Designing an antibody Fv against a glutaredoxin domain-containing protein

The target is a glutaredoxin domain-containing protein from Pinidae: MGSLVIPEFVALSAQKFHHPLTATQSRSHGYGIISMCASVGSQIEFSIKDKISENPLIIYSKTRCPYCRAVKTLFNRLGVKPVVVELDELGPAQYQLKNALKRLTGQSTVPNIFIGGKHIGGCSETMALHKKGELIPLLSASGLKVS

The starting Fv, with VH and VL each numbered sequentially: VH: DVQLQESGPSLVKPSQTLSLTCSVTGDSVTSDSWSWIRKFPGNRLEYMGYVNDQGFLRYNPSLKSRISITRDTSKNQYYLDLNSVTTEDTATYYCANFSLNYWGQGTLVTVSA VL: DIVLTQSPATLSVTPGNSVSLSCRASQSVEDMLHWYQQKSHESPRLLIKYASYLVSGIPSRFSGSGSGTDFTLSINSVETEDFGMYFCQQRSVLSSTFGGGTKLEIK

Modelled complex:
Amino acid sequence: MGSLVIPEFVALSAQKFHHPLTATQSRSHGYGIISMCASVGSQIEFSIKDKISENPLIIYSKTRCPYCRAVKTLFNRLGVKPVVVELDELGPAQYQLKNALKRLTGQSTVPNIFIGGKHIGGCSETMALHKKGELIPLLSASGLKVS
Amino acid sequence: DVQLQESGPSLVKPSQTLSLTCSVTGDSVTSDSWSWIRKFPGNRLEYMGYVNDQGFLRYNPSLKSRISITRDTSKNQYYLDLNSVTTEDTATYYCANFSLNYWGQGTLVTVSA
Amino acid sequence: DIVLTQSPATLSVTPGNSVSLSCRASQSVEDMLHWYQQKSHESPRLLIKYASYLVSGIPSRFSGSGSGTDFTLSINSVETEDFGMYFCQQRSVLSSTFGGGTKLEIK
Repeated sequence: MGSLVIPEFVALSAQKFHHPLTATQSRSHGYGIISMCASVGSQIEFSIKDKISENPLIIYSKTRCPYCRAVKTLFNRLGVKPVVVELDELGPAQYQLKNALKRLTGQSTVPNIFIGGKHIGGCSETMALHKKGELIPLLSASGLKVS
Repeated sequence: DVQLQESGPSLVKPSQTLSLTCSVTGDSVTSDSWSWIRKFPGNRLEYMGYVNDQGFLRYNPSLKSRISITRDTSKNQYYLDLNSVTTEDTATYYCANFSLNYWGQGTLVTVSA
Repeated sequence: DIVLTQSPATLSVTPGNSVSLSCRASQSVEDMLHWYQQKSHESPRLLIKYASYLVSGIPSRFSGSGSGTDFTLSINSVETEDFGMYFCQQRSVLSSTFGGGTKLEIK
């Protein structure tokens, strides 16, 4: 199964958290109001956190990105299959997801890679870890079997 | 709108395999990740494991040699098998999605001779 | 394994008063801490996700705070329907564990 990780989960999250479900943003008073309310942006962040928690290797990608293909090729050679979310297949939801990824990680670019819940970065960071011999231990610690 | 329902035996003899089914309605079993949780007498909860939407499995290490979670996409169900049960496995078993915002009603399974 | 220690084990309160329930993790779980309520003969109900975010449909008298190892669930002006068990859960990528629970009961 070629798996574009269907962004259905993310797209449904965006739909579910349309304006009627929007939690109130915090005002200048105390932490209680902040802890009670969630915005649409926060719901998308939670959806991303859930996705990176349930999947040992996930790549946020675009279908025609050469750096995304390079990283996918590396993981394929290591015998591991990443979960892939193709942002350019999400229609308008891609922009909310990109903004949420930037808020969570500081990175808005693809590929945007997570292993075992840890933000790895992009293609350069992944290739550097591999060159150092550190990538395979991270994959194994996440529960993947590297061949 | 997602609903989960556990089914299976309420009594299992020691050394047998406990087998439970979770029937999912309102969503596809391949659209989410699905968990099993149990509650022992005395109100202690234990997370048993999950299967993600790609079939990746993660089990609680204390159960790793005895637990199996599988799916049947044609029936929209997922399953728990727990091998070699003892009386210590007596608990209420819950199915739930990964985020634990949808839970089944739970089913009490008693392990006794 | 990450151990979650909830205290107190039992909390007796008169309706209308406010309470705080504690959950302490044996190592940092960042904000990956969730709170559940379980009333008698019901399934657990998610109240708070990611330490501080109130789930839609949960009364605003519930709130959560904390990060790292120390977390608090607060109930402002307890109502009679709030009595029952409260559990914290950590859900890291590699594991998930529950606390031992706090029983909230009428004084």

Every structure and outcome here is a model's prediction, and none has been measured.

Mutant 1 makes the VL swaps D31L, Y50N, S52R and L94V. Asp31 salt-bridges target Lys49, while Tyr50 lies against target Phe46 and Lys49 and hydrogen-bonds Asp50. VL Ser52 and Leu94 touch little or nothing. Is predicted binding tighter, looser or the same?

Result: Far looser, so the starting design remains the reference. No reliable pose emerges. Losing both partners of target Lys49 is a plausible cause.

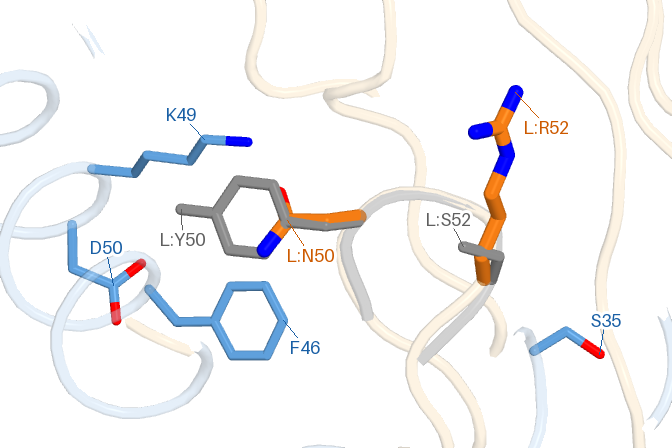
VL Y50N and S52R overlaid on the reference pose near target Phe46, Lys49 and Asp50, with old side chains gray, new ones orange and target residues blue. These views use one predicted model apiece and draw its polar contacts as dashes; only those that persist from model to model count as bonds in the text.

Mutant 2 combines VH F98G and S99Y with VL S52W and L54V. Phe98 rests on target Ser53 and Glu54, Ser99 hydrogen-bonds target Asp50, and Leu54 meets target Met36. Would the modelled grip tighten or loosen?

Result: It loosens. VH Tyr99 and VL Trp52 find packing partners, but VH Gly98 only grazes target Glu54 and VL Val54 loses contact. The added bulk apparently cannot offset the losses.

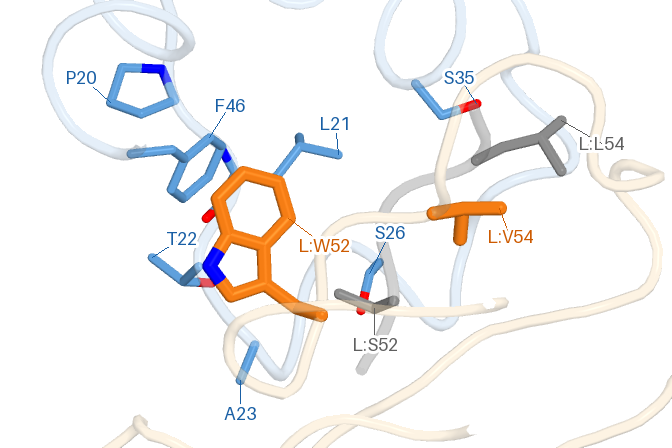
VL S52W and L54V near target Ala23, Ser35 and Phe46.

Mutant 3 carries VH Y50Q, Q54S, R58Y and S99K. Tyr50 and Arg58 hydrogen-bond the target backbone at Glu54 and Ser142 respectively, Ser99 bonds target Asp50, and Gln54 brushes target Val83. Does this raise, lower or preserve predicted binding?

Result: It lowers it sharply, leaving no dependable pose. The backbone bonds may help position the Fv, though no swap is isolated.

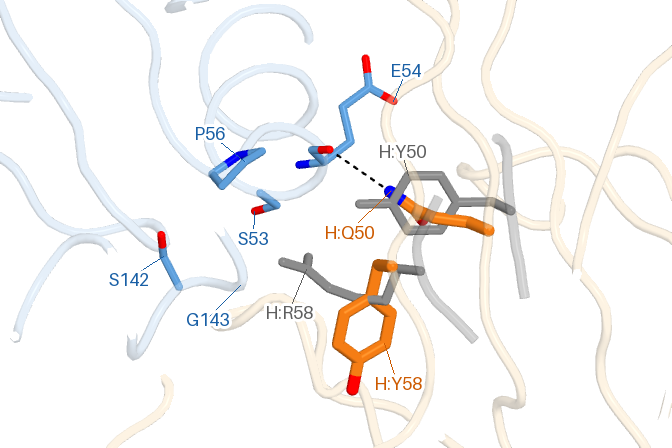
VH Y50Q and R58Y near target Glu54, Pro56 and Ser142.

Mutant 4 is VH Q54N alone, shortening the side chain that brushes target Val83. What is the expected effect on binding?

Result: None, and the swap is not kept. VH Asn54 settles against Val83, while VH Asn52 loses its bond to the target's Glu54 backbone. The changes may roughly cancel.

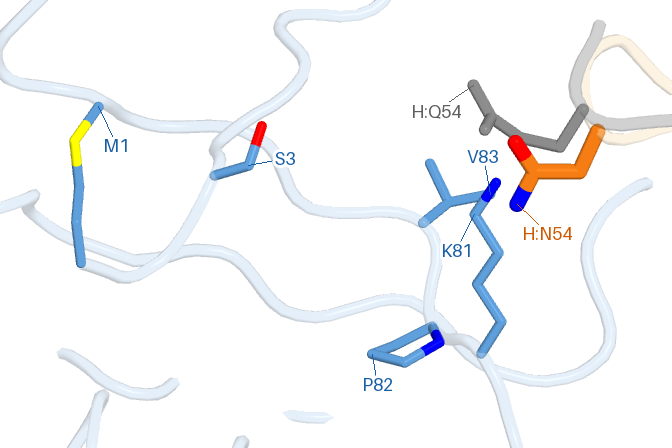
VH Q54N near target Lys81, Pro82 and Val83.

Mutant 5 joins VH N52Q, F98N and S99N to VL S52T. VH Asn52 hydrogen-bonds target Glu54 and Asn55, while Phe98 and Ser99 engage target Asp50, Ser53 and Glu54. True or false: these swaps strengthen predicted binding?

Result: False; it gets weaker. Bonds to target Asn55 and Asp50 survive, but VH Gln52 misses the Glu54 backbone and VH Asn98 hardly reaches the target. As in mutant 2, losing the ring at VH 98 may hurt.

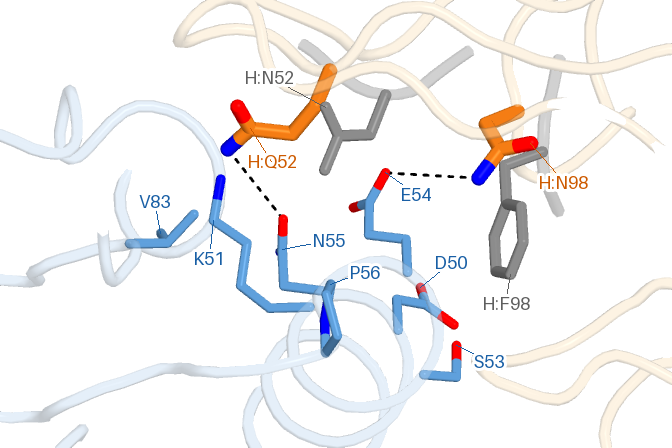
VH N52Q and F98N near target Ser53, Glu54 and Asn55.

Mutant 6, VH R58K, replaces the arginine bonded to the backbone of target Ser142. Might it bind more poorly?

Result: No; binding is predicted to be similar, and the reference stands. VH Lys58 loses the bond, while VH Phe56 gains packing against target Leu144. That bond seems dispensable or easily compensated.

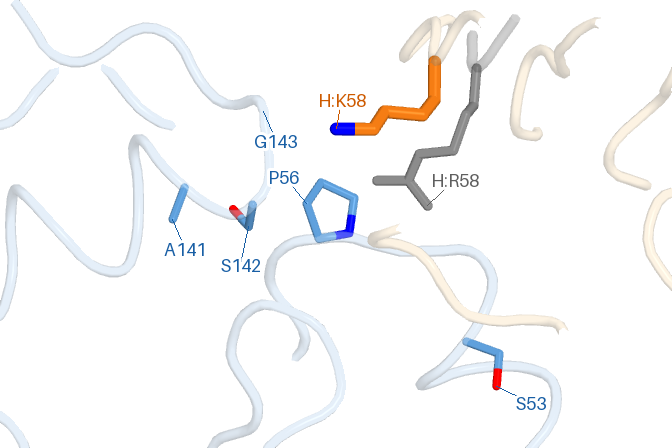
VH R58K near target Ala141 and Ser142.

Mutant 7 has VH S33K, Y50G and Y102G plus VL D31S. Ser33 and Tyr50 hold target Glu54, Tyr102 skims target Lys16, and Asp31 pairs with target Lys49. What is the verdict: tighter, looser or the same?

Result: Much looser in the prediction, with no trustworthy pose. Removing a tyrosine ring and a salt bridge together probably strips away too much support.

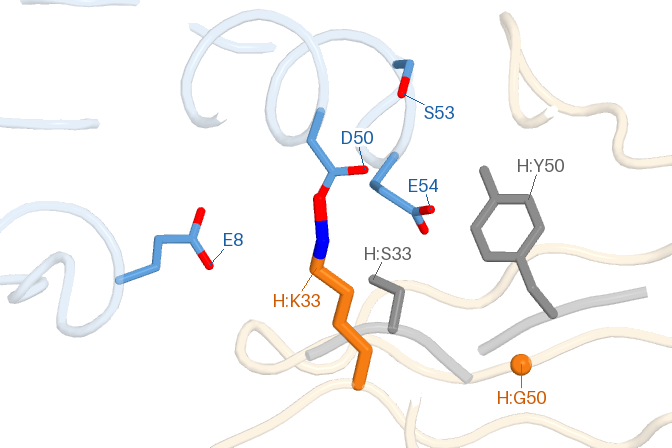
VH S33K and Y50G near target Asp50, Ser53 and Glu54.

Mutant 8 brings VH S31D and S33T with VL S52R and Y53T. Of the old residues, only Ser33, bonded to target Glu54, and Tyr53, against target Phe46, make steady contact. Would the computed grip tighten or loosen?

Result: It loosens. Both threonines keep those partners, but VH Tyr50 leaves target Glu54 and VL Lys49 loses its bond to target Gln43. The shifted pose may explain the cost.

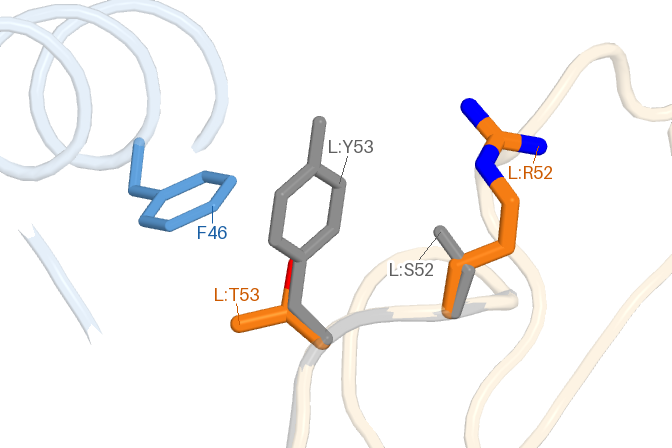
VL Y53T and S52R with target Phe46, the reference overlaid on the new pose.

Mutant 9 makes VH S33L, D53M and S99R plus VL L94F. The old VH residues bond target Glu54, Lys51 and Asp50 respectively, and Leu94 grazes target Ala141 and Ser142. Is predicted binding raised, lowered or preserved?

Result: Greatly lowered, and no pose is convincing. Placing greasy side chains beside charged Glu54 and Lys51 could be responsible.

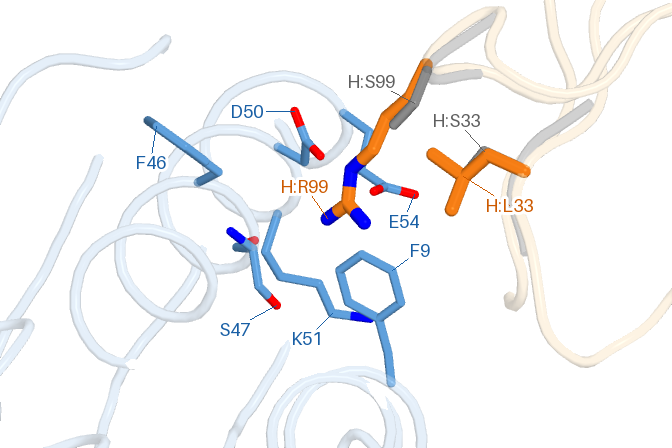
VH S99R and S33L overlaid on the reference pose near target Asp50, Lys51 and Glu54.

Mutant 10 combines VH R58P with VL S52G, V93G and L94F. Arg58 bonds target Ser142, which Leu94 grazes, and Val93 sits on target Gly116 and Gly117. Which word describes the expected change in binding?

Result: Decline. VL Phe94 reaches target Gly116 and Ser142, but VH Pro58 and VL Gly93 make no steady contact, and VH bonds to target Lys51 and Asn55 disappear. These losses likely outweigh the new packing.

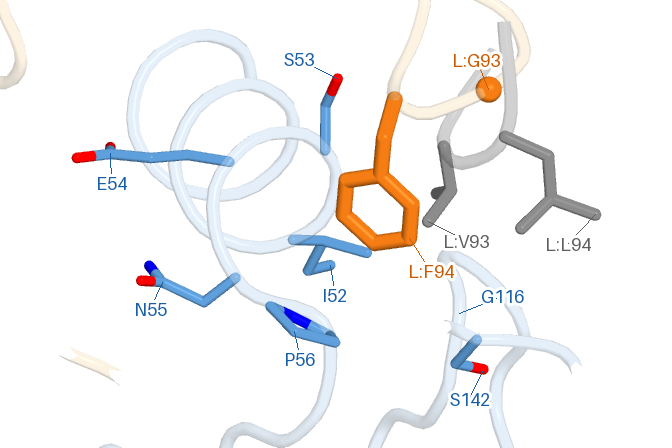
VL L94F and V93G near target Gly116 and Ser142.

Mutant 11 is VH S99R alone, replacing the serine hydrogen-bonded to target Asp50. True or false: this strengthens binding?

Result: True, predicted binding improves, and this becomes the reference. Arg99 lies against Asp50 and forms salt bridges with target Glu8, Asp50 and Glu54. A long, positive side chain seems to suit this acidic patch, suggesting that mutant 9 suffers from its accompanying swaps.

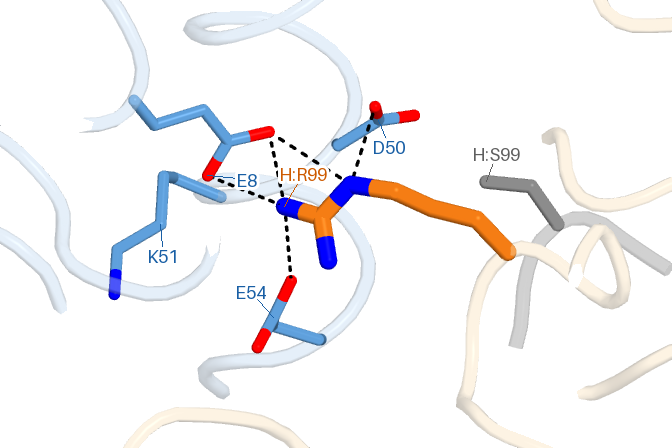
VH S99R near target Glu8, Asp50 and Glu54.

Mutant 12 adds VH F98R, replacing the ring on target Ser53 and Glu54. Might it bind more poorly than the new reference?

Result: Yes, far poorer binding is expected. Arg98 bonds the Ser53 backbone and still meets Glu54, so the contacts do not readily explain the drop. Adjacent arginines may repel, or the site may need a ring.

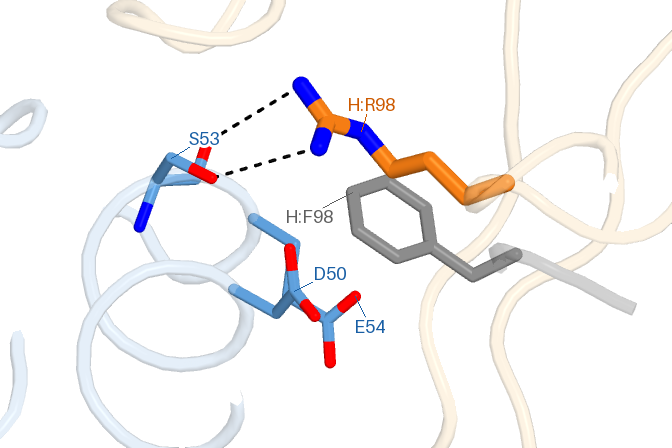
VH F98R near target Asp50, Ser53 and Glu54.

Mutant 13 adds VH T30S, D53S and Q54N plus VL Y53F. Thr30 has no steady partner, Asp53 salt-bridges target Lys51 but lies near like-charged Glu54, and Gln54 brushes target Lys81 and Val83. VL Tyr53 now touches target Met36, Ala38 and Phe46. Is predicted binding tighter, looser or the same?

Result: Tighter, and all four swaps enter the reference. VH Asn54 hydrogen-bonds the target backbone at Lys81 and Pro82, and VL Phe53 rests on target Gln43 and Phe46. VH Ser53 gives up the salt bridge but may relieve repulsion. No single swap earns the credit, and Q54N alone makes little difference in mutant 4.

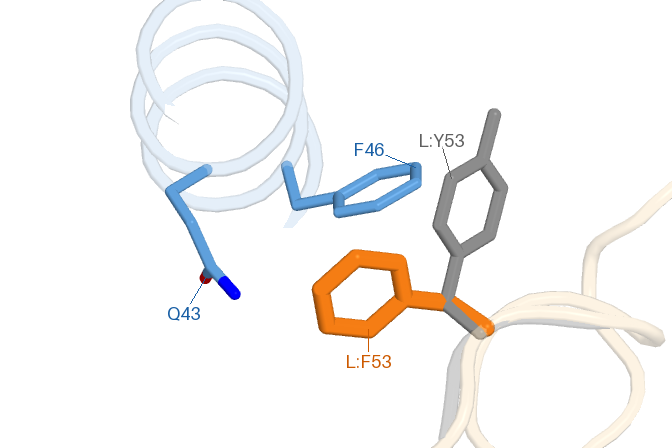
VL Y53F near target Gln43 and Phe46, the earlier design overlaid on the new pose.

Mutant 14 makes VH D32L and R99K plus VL R91A and S92M. Asp32 sits near like-charged target Glu54, Arg99 now only presses on target Asp50, Arg91 skims target Asp50 and Ser53, and VL Ser92 has no steady contact. Would the modelled grip tighten or loosen?

Result: It loosens greatly. VH Lys99 still meets Asp50 and the like-charge pairing is gone, though VH Phe56 loses target Leu144. These contacts do not explain so large a drop.

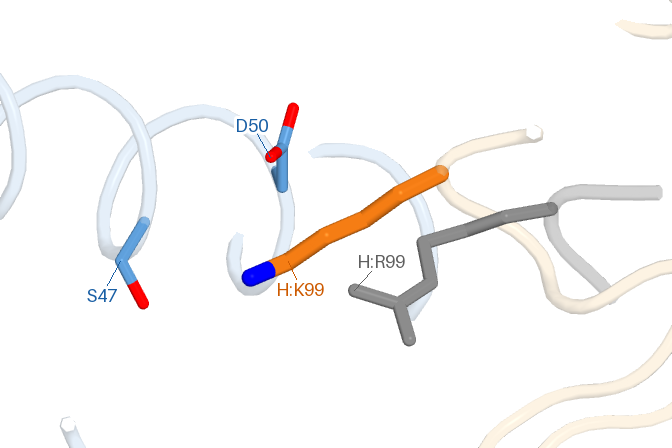
VH R99K near target Ser47 and Asp50.

The best design is mutant 13, carrying VH T30S, D53S, Q54N and S99R with VL Y53F, and it is predicted to bind far better than the start: VH: DVQLQESGPSLVKPSQTLSLTCSVTGDSVSSDSWSWIRKFPGNRLEYMGYVNSNGFLRYNPSLKSRISITRDTSKNQYYLDLNSVTTEDTATYYCANFRLNYWGQGTLVTVSA VL: DIVLTQSPATLSVTPGNSVSLSCRASQSVEDMLHWYQQKSHESPRLLIKYASFLVSGIPSRFSGSGSGTDFTLSINSVETEDFGMYFCQQRSVLSSTFGGGTKLEIK

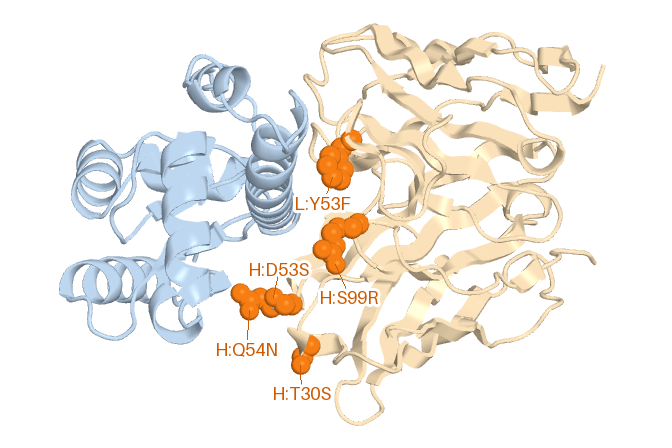
The final complex, with the target pale blue, the Fv pale orange and side chains that differ from the start as orange spheres.

The predictions favor aromatic rings along the target helix from Gln43 to Glu54: VL Tyr50 and Phe53 at its Phe46 end, and VH Tyr50 and Phe98 at its Glu54 end. They also favor complementary charges, with VL Asp31 at target Lys49 and VH Arg99 at target Asp50. S99R is the only swap that helps alone, although its salt bridges do not persist in the final model.

Beside the helix, the favored design offers the short amides of VH Asn52 and Asn54 to target Asn55 and the Lys81 and Pro82 backbone, and lays VH Phe56 on target Pro56, Gly143 and Leu144. VH 58 accepts arginine or lysine. The predictions argue against replacing VH Phe98, especially with arginine. They also caution against changing either Tyr50, VL Asp31 or VH Ser33, though that evidence comes only from combined swaps.